# Redesigning a nanobody against an Enterobacterales plasmid protein

Target, a plasmid protein from Enterobacterales: MKKVENSLLIMVAILILSGCKEEVKSYAWYSEHQEETYQTYKKCKEKGEGGNNCNNAYRAAVNFSNELLYPKEVSDKFTALLK

Starting nanobody, numbered sequentially along the chain: QVQLVESGGGLVQPGGSLRLSCAASGFTLSSFHNYWVRQAPGKGPEWLSHMNADGSYIKYTDSVKGRFTISRDNAKNTLYLQMNSLKPDDTAVYYCVADSYSGEFTTYWGQGTQVTVSS

Folding the sequences together gives this model.
Amino acid sequence: MKKVENSLLIMVAILILSGCKEEVKSYAWYSEHQEETYQTYKKCKEKGEGGNNCNNAYRAAVNFSNELLYPKEVSDKFTALLK
Amino acid sequence: QVQLVESGGGLVQPGGSLRLSCAASGFTLSSFHNYWVRQAPGKGPEWLSHMNADGSYIKYTDSVKGRFTISRDNAKNTLYLQMNSLKPDDTAVYYCVADSYSGEFTTYWGQGTQVTVSS
């Protein structure tokens, strides 16, 4: 597998015709990784992307906007992102 | 077959009152943390109130303190939000949320009920 990837790095990048998707991470994973949640959903929103990875990041972002659970520094950041 | 169903929304004049209900089926509300959340056009979600699972802890966001009251009837498996002294800025879709915060991070959302406060 790695040997194929090494020899085809440029060609594989071109052949990602089906849409090279970033690894799908769970809602639970995003719930433990604030910065990754923020950056992922920001990209999803800017590109108009959907799919499971983006939906999982979205749901975690909504949770981080909860000022009743998180410090205002965190909740305000995510509330602004979700506008 | 888990479901949360909000009701009691509608059109009301400023200064008026509404009581929202959230009936749960397929699970027990008092085994979860319960929240009311609202979202208005052009705004992010606003988490209004939290009641913990056994009902011993209740918190409100500043914008609704003294005007809104969360309560729960465990026998009816139903969460309530009494809203008094309503203002145009309270116009939003209101959602109830049940969250376990344990194990697999189970969260259930209702489909929302519209509240419109206008003259």

All structures and binding outcomes here were inferred from computer predictions rather than measured.

## Round 1: Y101Q

The binder's Tyr101, in CDR3, rested against target Leu69. With Y101Q built in, the target was predicted to find the binder an essentially unchanged partner. Gln101 only grazed Leu69, which suggested that the ring's contact contributed little in this design. The starting sequence remained the current lead.

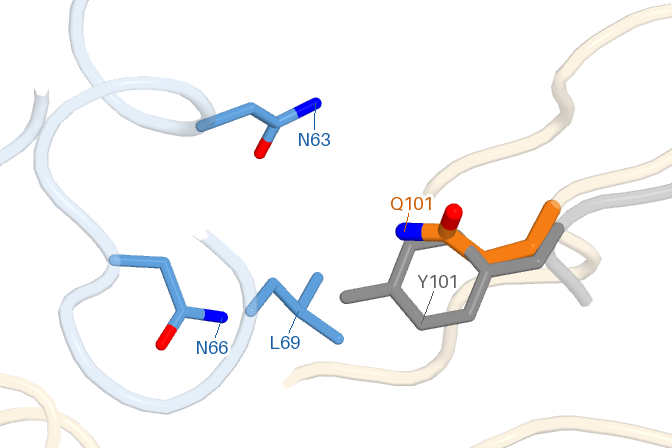
Y101Q beside target Asn63, Asn66 and Leu69, with the old side chain gray, the new one orange and target residues blue. Throughout, dashed lines are the polar contacts of just the one model drawn; the text counts only contacts that most of the models share.

## Round 2: Y35P

Tyr35, in the binder's CDR1, lightly touched target Asn66 and Leu69. Swapping in Y35P gave a weaker predicted binder, with no reliable placement on the target. Proline removes both the aromatic ring and a backbone hydrogen-bond donor, so it may have disturbed the strand as well as the contact. The change was dropped.

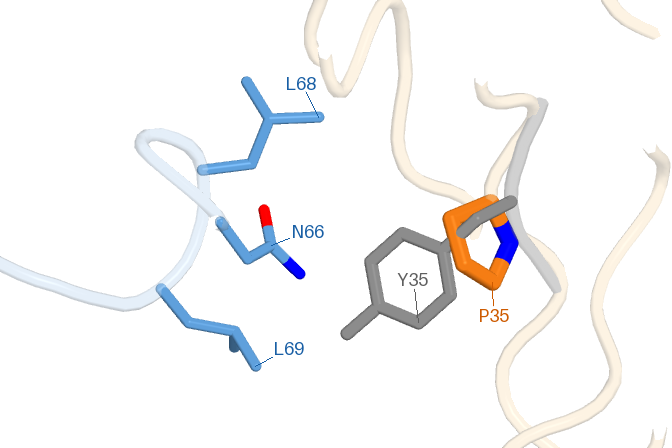
Y35P laid onto the earlier pose, with target Asn66, Leu68 and Leu69.

## Round 3: K59Y

The binder's Lys59, in CDR2, lay against target Leu68. The computed binding call for K59Y was a loss. The complex could not be modelled with confidence, and lysine stayed. Its flexible hydrocarbon stem can settle against a leucine while leaving the charged tip in water, a fit that a rigid ring may not have matched.

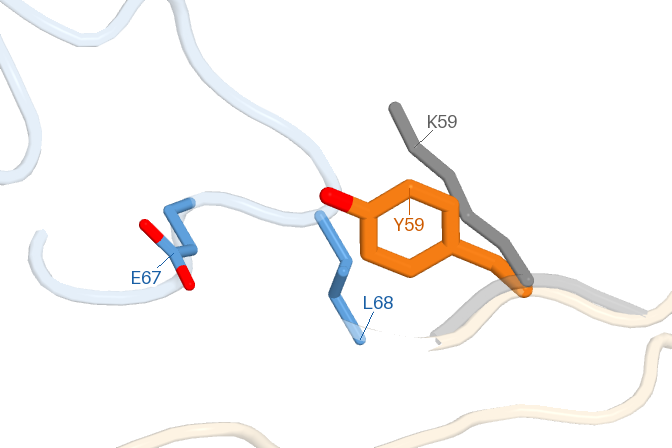
K59Y laid onto the earlier pose, with target Glu67 and Leu68.

## Round 4: E104I + F105H

In the binder's CDR3, Glu104 had no stable target contact, while Phe105 leaned on target Tyr27 and Ala28. With both changes in place, the target was predicted to gain a tighter partner.

Ile104 brushed Ala28, and His105 lightly touched Tyr27, Ser31 and Asn63. Isoleucine plausibly suited the small, nonpolar alanine better than a charged glutamate did, and histidine offered a polar ring to polar neighbors. The contacts were faint, however, and neither change could be credited alone. The pair became the current lead.

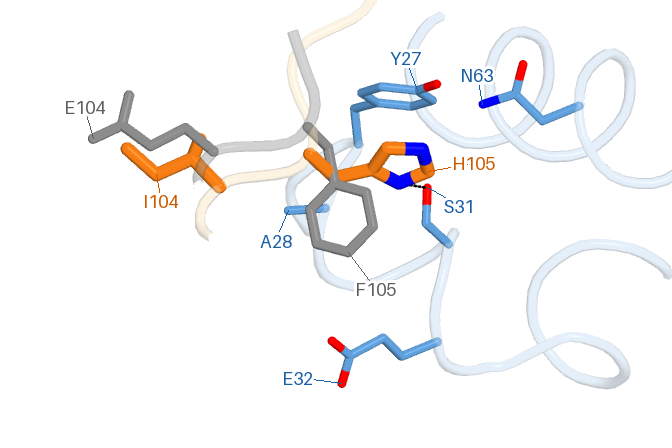
E104I + F105H with target Tyr27, Ala28, Ser31, Glu32 and Asn63.

## Round 5: K59F + H105F

The binder's Lys59 contacted target Leu68, and its His105 skimmed Tyr27, Ser31 and Asn63. Swapping in a phenylalanine at both sites left a much weaker predicted binder, without a dependable pose. A ring at 59 had already fared poorly, but the loss of histidine could also have contributed. Neither change was kept.

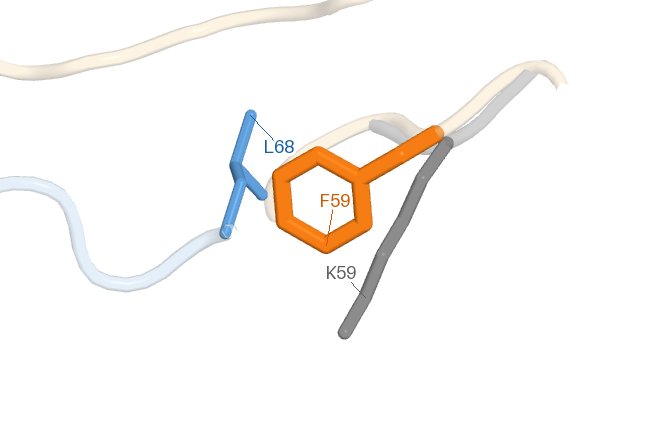
K59F laid onto the earlier pose, with target Leu68.

## Round 6: Y35H + K59V + I104D + T107S

On the binder, Tyr35 grazed target Asn66 and Leu69, Lys59 lay against Leu68, and Ile104 brushed Ala28. Thr107, in CDR3, sat against target Tyr27 and hydrogen-bonded to it. The predicted binding call for the set was a large loss.

No trustworthy pose emerged. Every replacement trimmed nonpolar surface, and Asp104 also put a charge where isoleucine had met alanine, so the blame could not be assigned. The current lead stood.

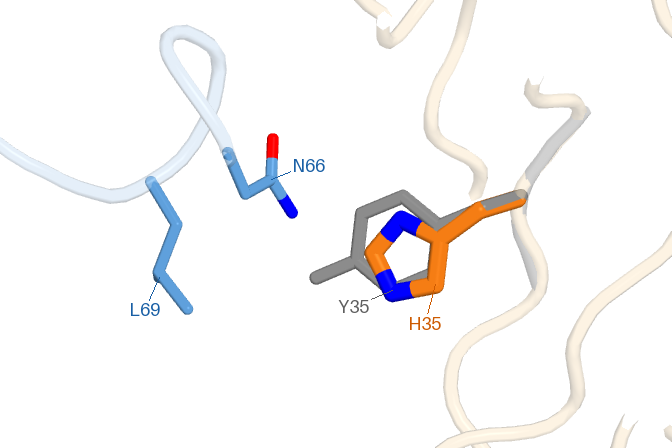
Y35H laid onto the earlier pose, with target Asn66 and Leu69.

## Round 7: Y35H

This round changed only the binder's Tyr35, at the edge of target Asn66 and Leu69. With Y35H engineered in, the target was expected to find a far looser partner. The placement was again uncertain, and the change was discarded. It was enough by itself to cause a loss like that of round 6, perhaps because a smaller, more polar ring covered this leucine-bearing loop poorly.

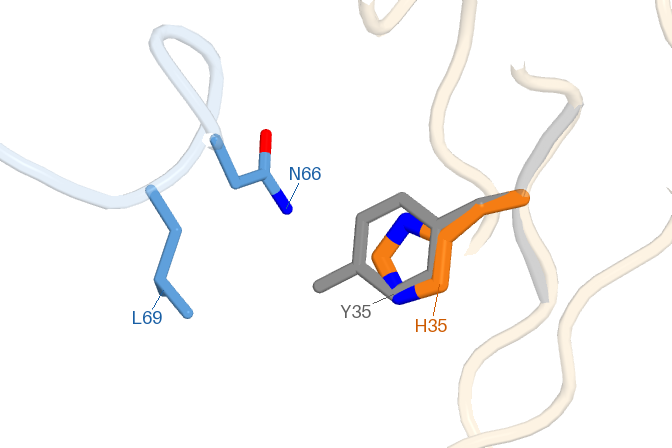
Y35H laid onto the earlier pose, with target Asn66 and Leu69.

## Round 8: H50Y + K59F + H105L + T107Y

In the binder's CDR2, His50 just reached target Leu68, against which Lys59 also rested. In CDR3, His105 skimmed target Tyr27, Ser31 and Asn63, and Thr107 hydrogen-bonded to Tyr27. With these changes swapped in, the binder ended up much weaker in the prediction.

It had no convincing pose and was set aside. Larger rings at 50 and 59 might have crowded Leu68, but the result gave no verdict on any single change.

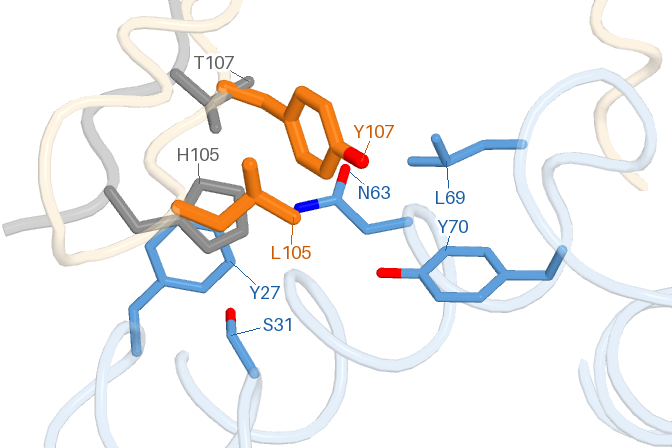
H105L + T107Y laid onto the earlier pose, with target Tyr27, Ser31, Asn63, Leu69 and Tyr70.

## Round 9: Y35R

The binder's Tyr35 still made light contact with target Asn66 and Leu69. For Y35R, the modelled binding call was a large loss, with no secure pose. Arginine probably brought an unpaired charge to a partly nonpolar surface. Tyrosine was retained, and evidently mattered more than its faint contacts implied.

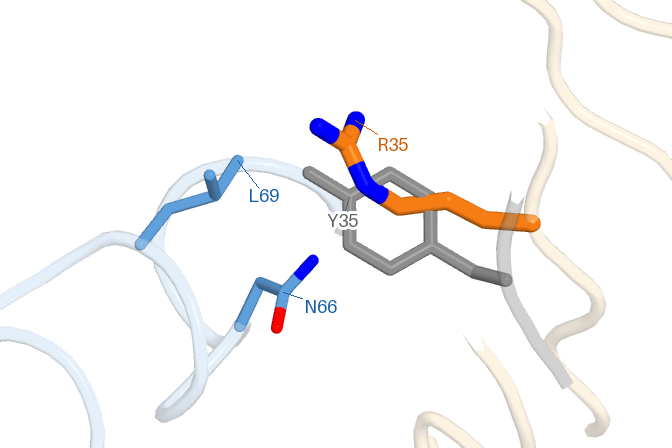
Y35R with target Asn66 and Leu69.

## Round 10: A53S + S100T + I104E + H105F

The binder's Ala53 (CDR2) and Ser100 (CDR3) had no lasting target contacts. Ile104 brushed target Ala28, and His105 skimmed Tyr27, Ser31 and Asn63. With this set introduced, the target was predicted to find a looser partner.

Ser53, Thr100 and Glu104 made no consistent contact, while Phe105 settled against Tyr27. Undoing round 4 was the likeliest cause, although the other changes were not tested separately. The current lead was kept.

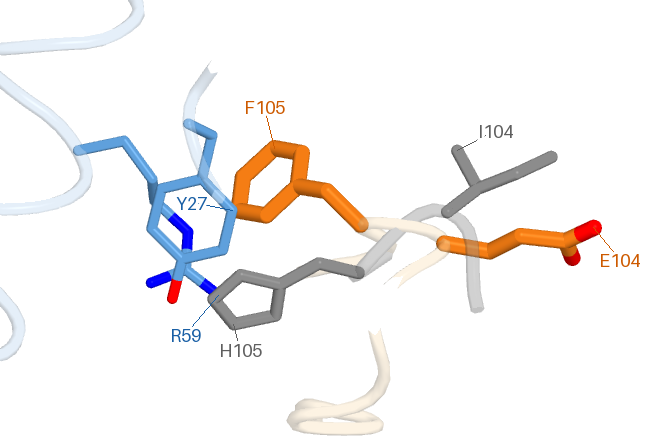
I104E + H105F with target Tyr27 and Arg59, the old binder laid onto the new pose.

## Round 11: H50F + Y101R

The binder's His50 grazed target Leu68, and its Tyr101 rested on Leu69. Swapping in H50F + Y101R produced a far weaker predicted binder that could not be placed reliably. Position 101 had tolerated glutamine, which cast some suspicion on the loss of His50, but arginine's charge beside a leucine was also a possible cause. Both changes were dropped.

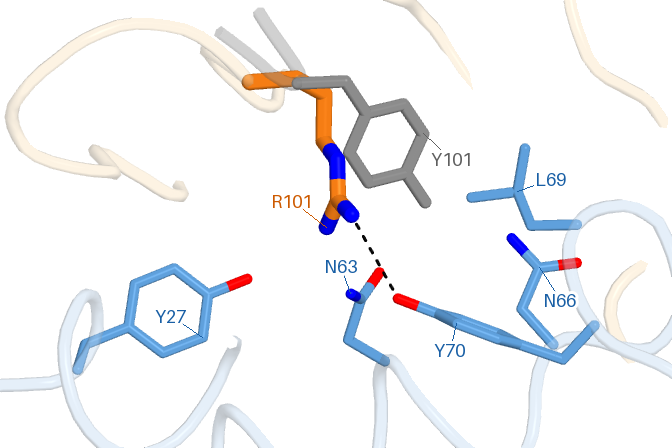
Y101R with target Tyr27, Asn63, Asn66, Leu69 and Tyr70.

## Round 12: D99L + S100N + Y101V + H105R

All these changes fell in the binder's CDR3. Asp99 brushed target Asn63, Ser100 had no stable contact, Tyr101 rested on Leu69, and His105 skimmed Tyr27, Ser31 and Asn63. The computed binding call was a loss.

Leu99 just reached Leu69, Asn100 and Val101 held no contact, and Arg105 grazed Tyr27, Ser31 and Tyr70. The loop seemed to have given up its firmer hold on Leu69 for glancing contacts, and the current lead stayed.

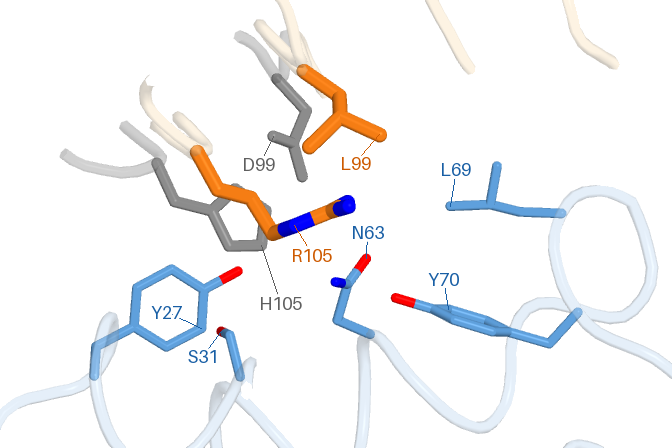
D99L + H105R with target Tyr27, Ser31, Asn63, Leu69 and Tyr70.

## Round 13: H50N

The binder's His50 made only marginal contact with target Leu68. With H50N built in, the target was predicted to find a much looser partner, and no credible pose was obtained. So light a contact did not explain so large a loss. Histidine, which was retained, may have helped to position neighboring binder side chains.

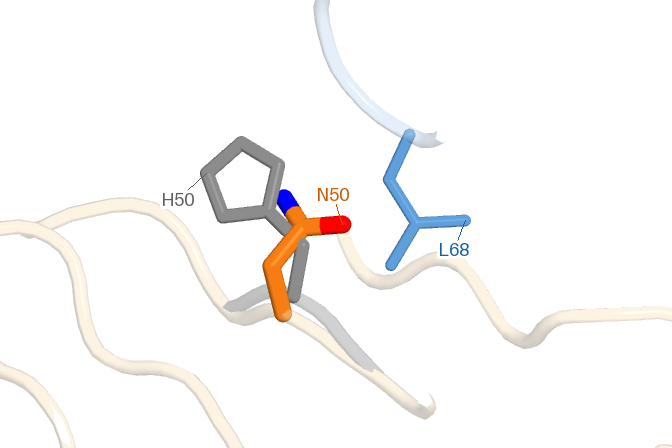
H50N laid onto the earlier pose, with target Leu68.

## Round 14: T107Y

The binder's Thr107 lay against target Tyr27 and hydrogen-bonded to it. Swapping in T107Y made a far stronger predicted binder.

Tyr107 pressed against target Asn63 and formed a hydrogen bond with it. Elsewhere on the binder, Tyr35 now nestled against Leu68, and Ile104 closed onto Tyr27 and Ala28. Tyrosine's reach and polar tip probably provided an anchor that seated the wider interface better. This variant became the current lead, showing that the companion changes in round 8 had masked a useful one.

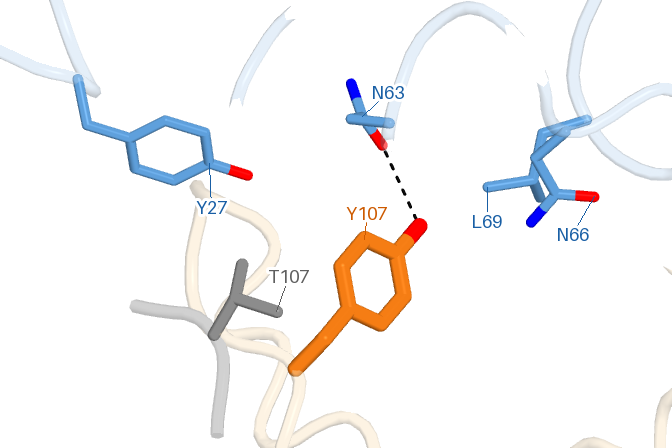
T107Y with target Tyr27, Asn63, Asn66 and Leu69.

## Round 15: Y35F + I104L

The binder's Tyr35 now sat against target Leu68, and its Ile104 against Tyr27 and Ala28. The predicted binding call for Y35F + I104L was a large loss.

Phe35 shifted to Leu69, and Leu104 only skimmed Tyr27 and Ala28. The binder's His105 lost its close fit with Asn63 and Leu69, and Tyr107 lost its hydrogen bond to Asn63. Removing a hydroxyl, moving a branch point, or both together had apparently unsettled the surrounding contacts. The pair was rejected.

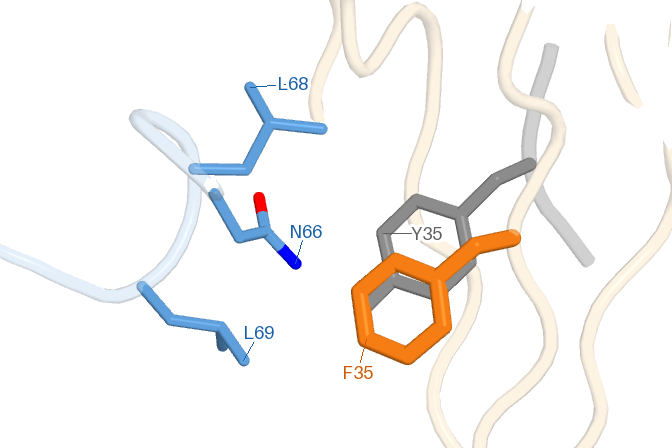
Y35F with target Asn66, Leu68 and Leu69.

## Round 16: H105N

In the current lead, His105 fitted against target Asn63 and Leu69, and its backbone hydrogen-bonded to Tyr27. With H105N engineered in, the target was expected to find a far looser partner. No pose was well supported, so histidine stayed. Asparagine could in principle have made the same backbone bond, which suggested that the shape and chemistry of the imidazole ring held the loop in place.

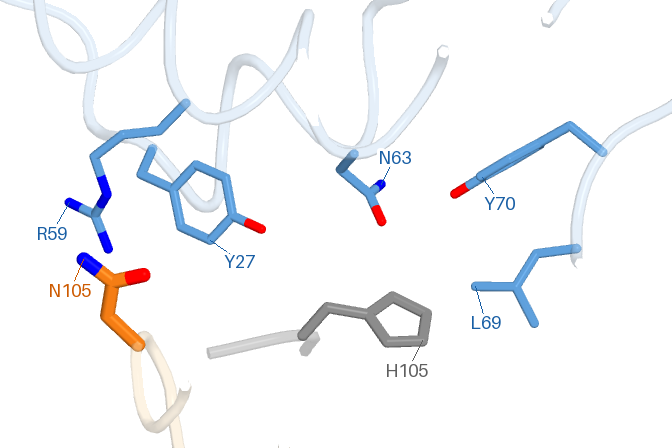
H105N laid onto the earlier pose, with target Tyr27, Arg59, Asn63, Leu69 and Tyr70.

## Round 17: Y35W + A53S + S100T + G103K

The binder's Tyr35 rested on target Leu68, while Ala53, Ser100 and the CDR3 residue Gly103 had no persistent target contacts. With this set swapped in, the binder ended up stronger in the prediction.

Trp35 spread across target Asn66, Leu68 and Leu69, and Lys103 formed a salt bridge with Glu32. Ser53 and Thr100 made no steady contact. The binder's Tyr101 regained Leu69, while Trp47 lost its close fit with Leu68 and His105 its fit with Asn63. The broader ring and the new charge pair were plausible sources of the gain, though neither was isolated. All the changes were carried forward.

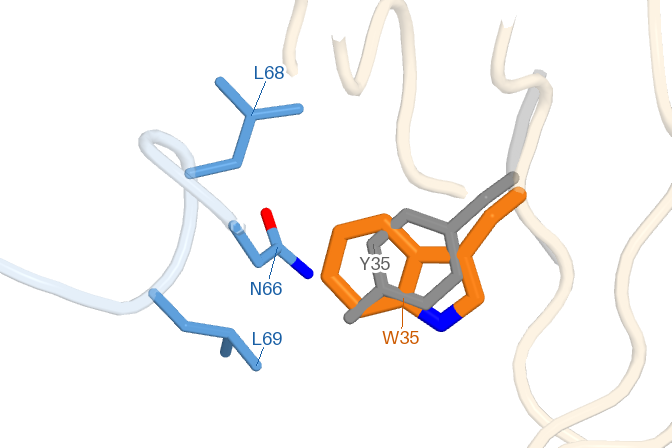
Y35W with target Asn66, Leu68 and Leu69.

## The final design

Round 17 gave the best design overall, with a confidently modelled interface and much stronger predicted binding than the start. It carried Y35W + A53S + S100T + G103K + E104I + F105H + T107Y.

Final sequence: QVQLVESGGGLVQPGGSLRLSCAASGFTLSSFHNWWVRQAPGKGPEWLSHMNSDGSYIKYTDSVKGRFTISRDNAKNTLYLQMNSLKPDDTAVYYCVADTYSKIHTYYWGQGTQVTVSS

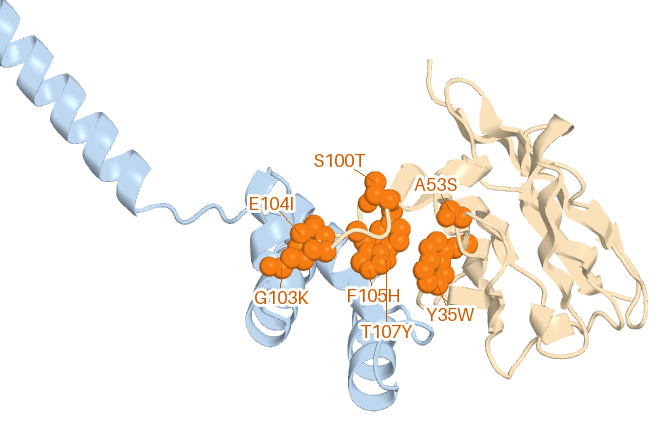
The final complex, with the target pale blue, the binder pale orange and side chains that differ from the start as orange spheres.

## What the predictions favor

Against the target's Asn66–Leu69 loop, the predictions favor a large aromatic with a hydrogen-bond donor at binder position 35, either tyrosine or tryptophan. They also favor keeping His50 and Lys59 near target Leu68. Binder Tyr101 covers Leu69, although glutamine was tolerated there in the starting design.

Against the target's helices, they favor tyrosine at binder position 107 to hydrogen-bond with Asn63, the clearest gain from a single change. Histidine is preferred at 105, where it meets target Tyr27 and Leu69. With less direct evidence, they favor nonpolar isoleucine at 104 against Tyr27 and Ala28, and positively charged lysine at 103 opposite Glu32.

The binder's framework supplies the rest of the modelled interface, though it was never varied. Pro45 meets target Leu82, Trp47 and Trp109 cover Val62, Trp47 also touches Asn66 and hydrogen-bonds to Ser65, and Thr61 hydrogen-bonds to Glu67.

The predictions argue against proline, histidine or arginine at binder position 35, asparagine at 50 or 105, and an aromatic ring at 59. Larger rings at 50, acidic residues at 104 and the conservative-looking Y35F + I104L pair also fared poorly, but were tested only as combinations.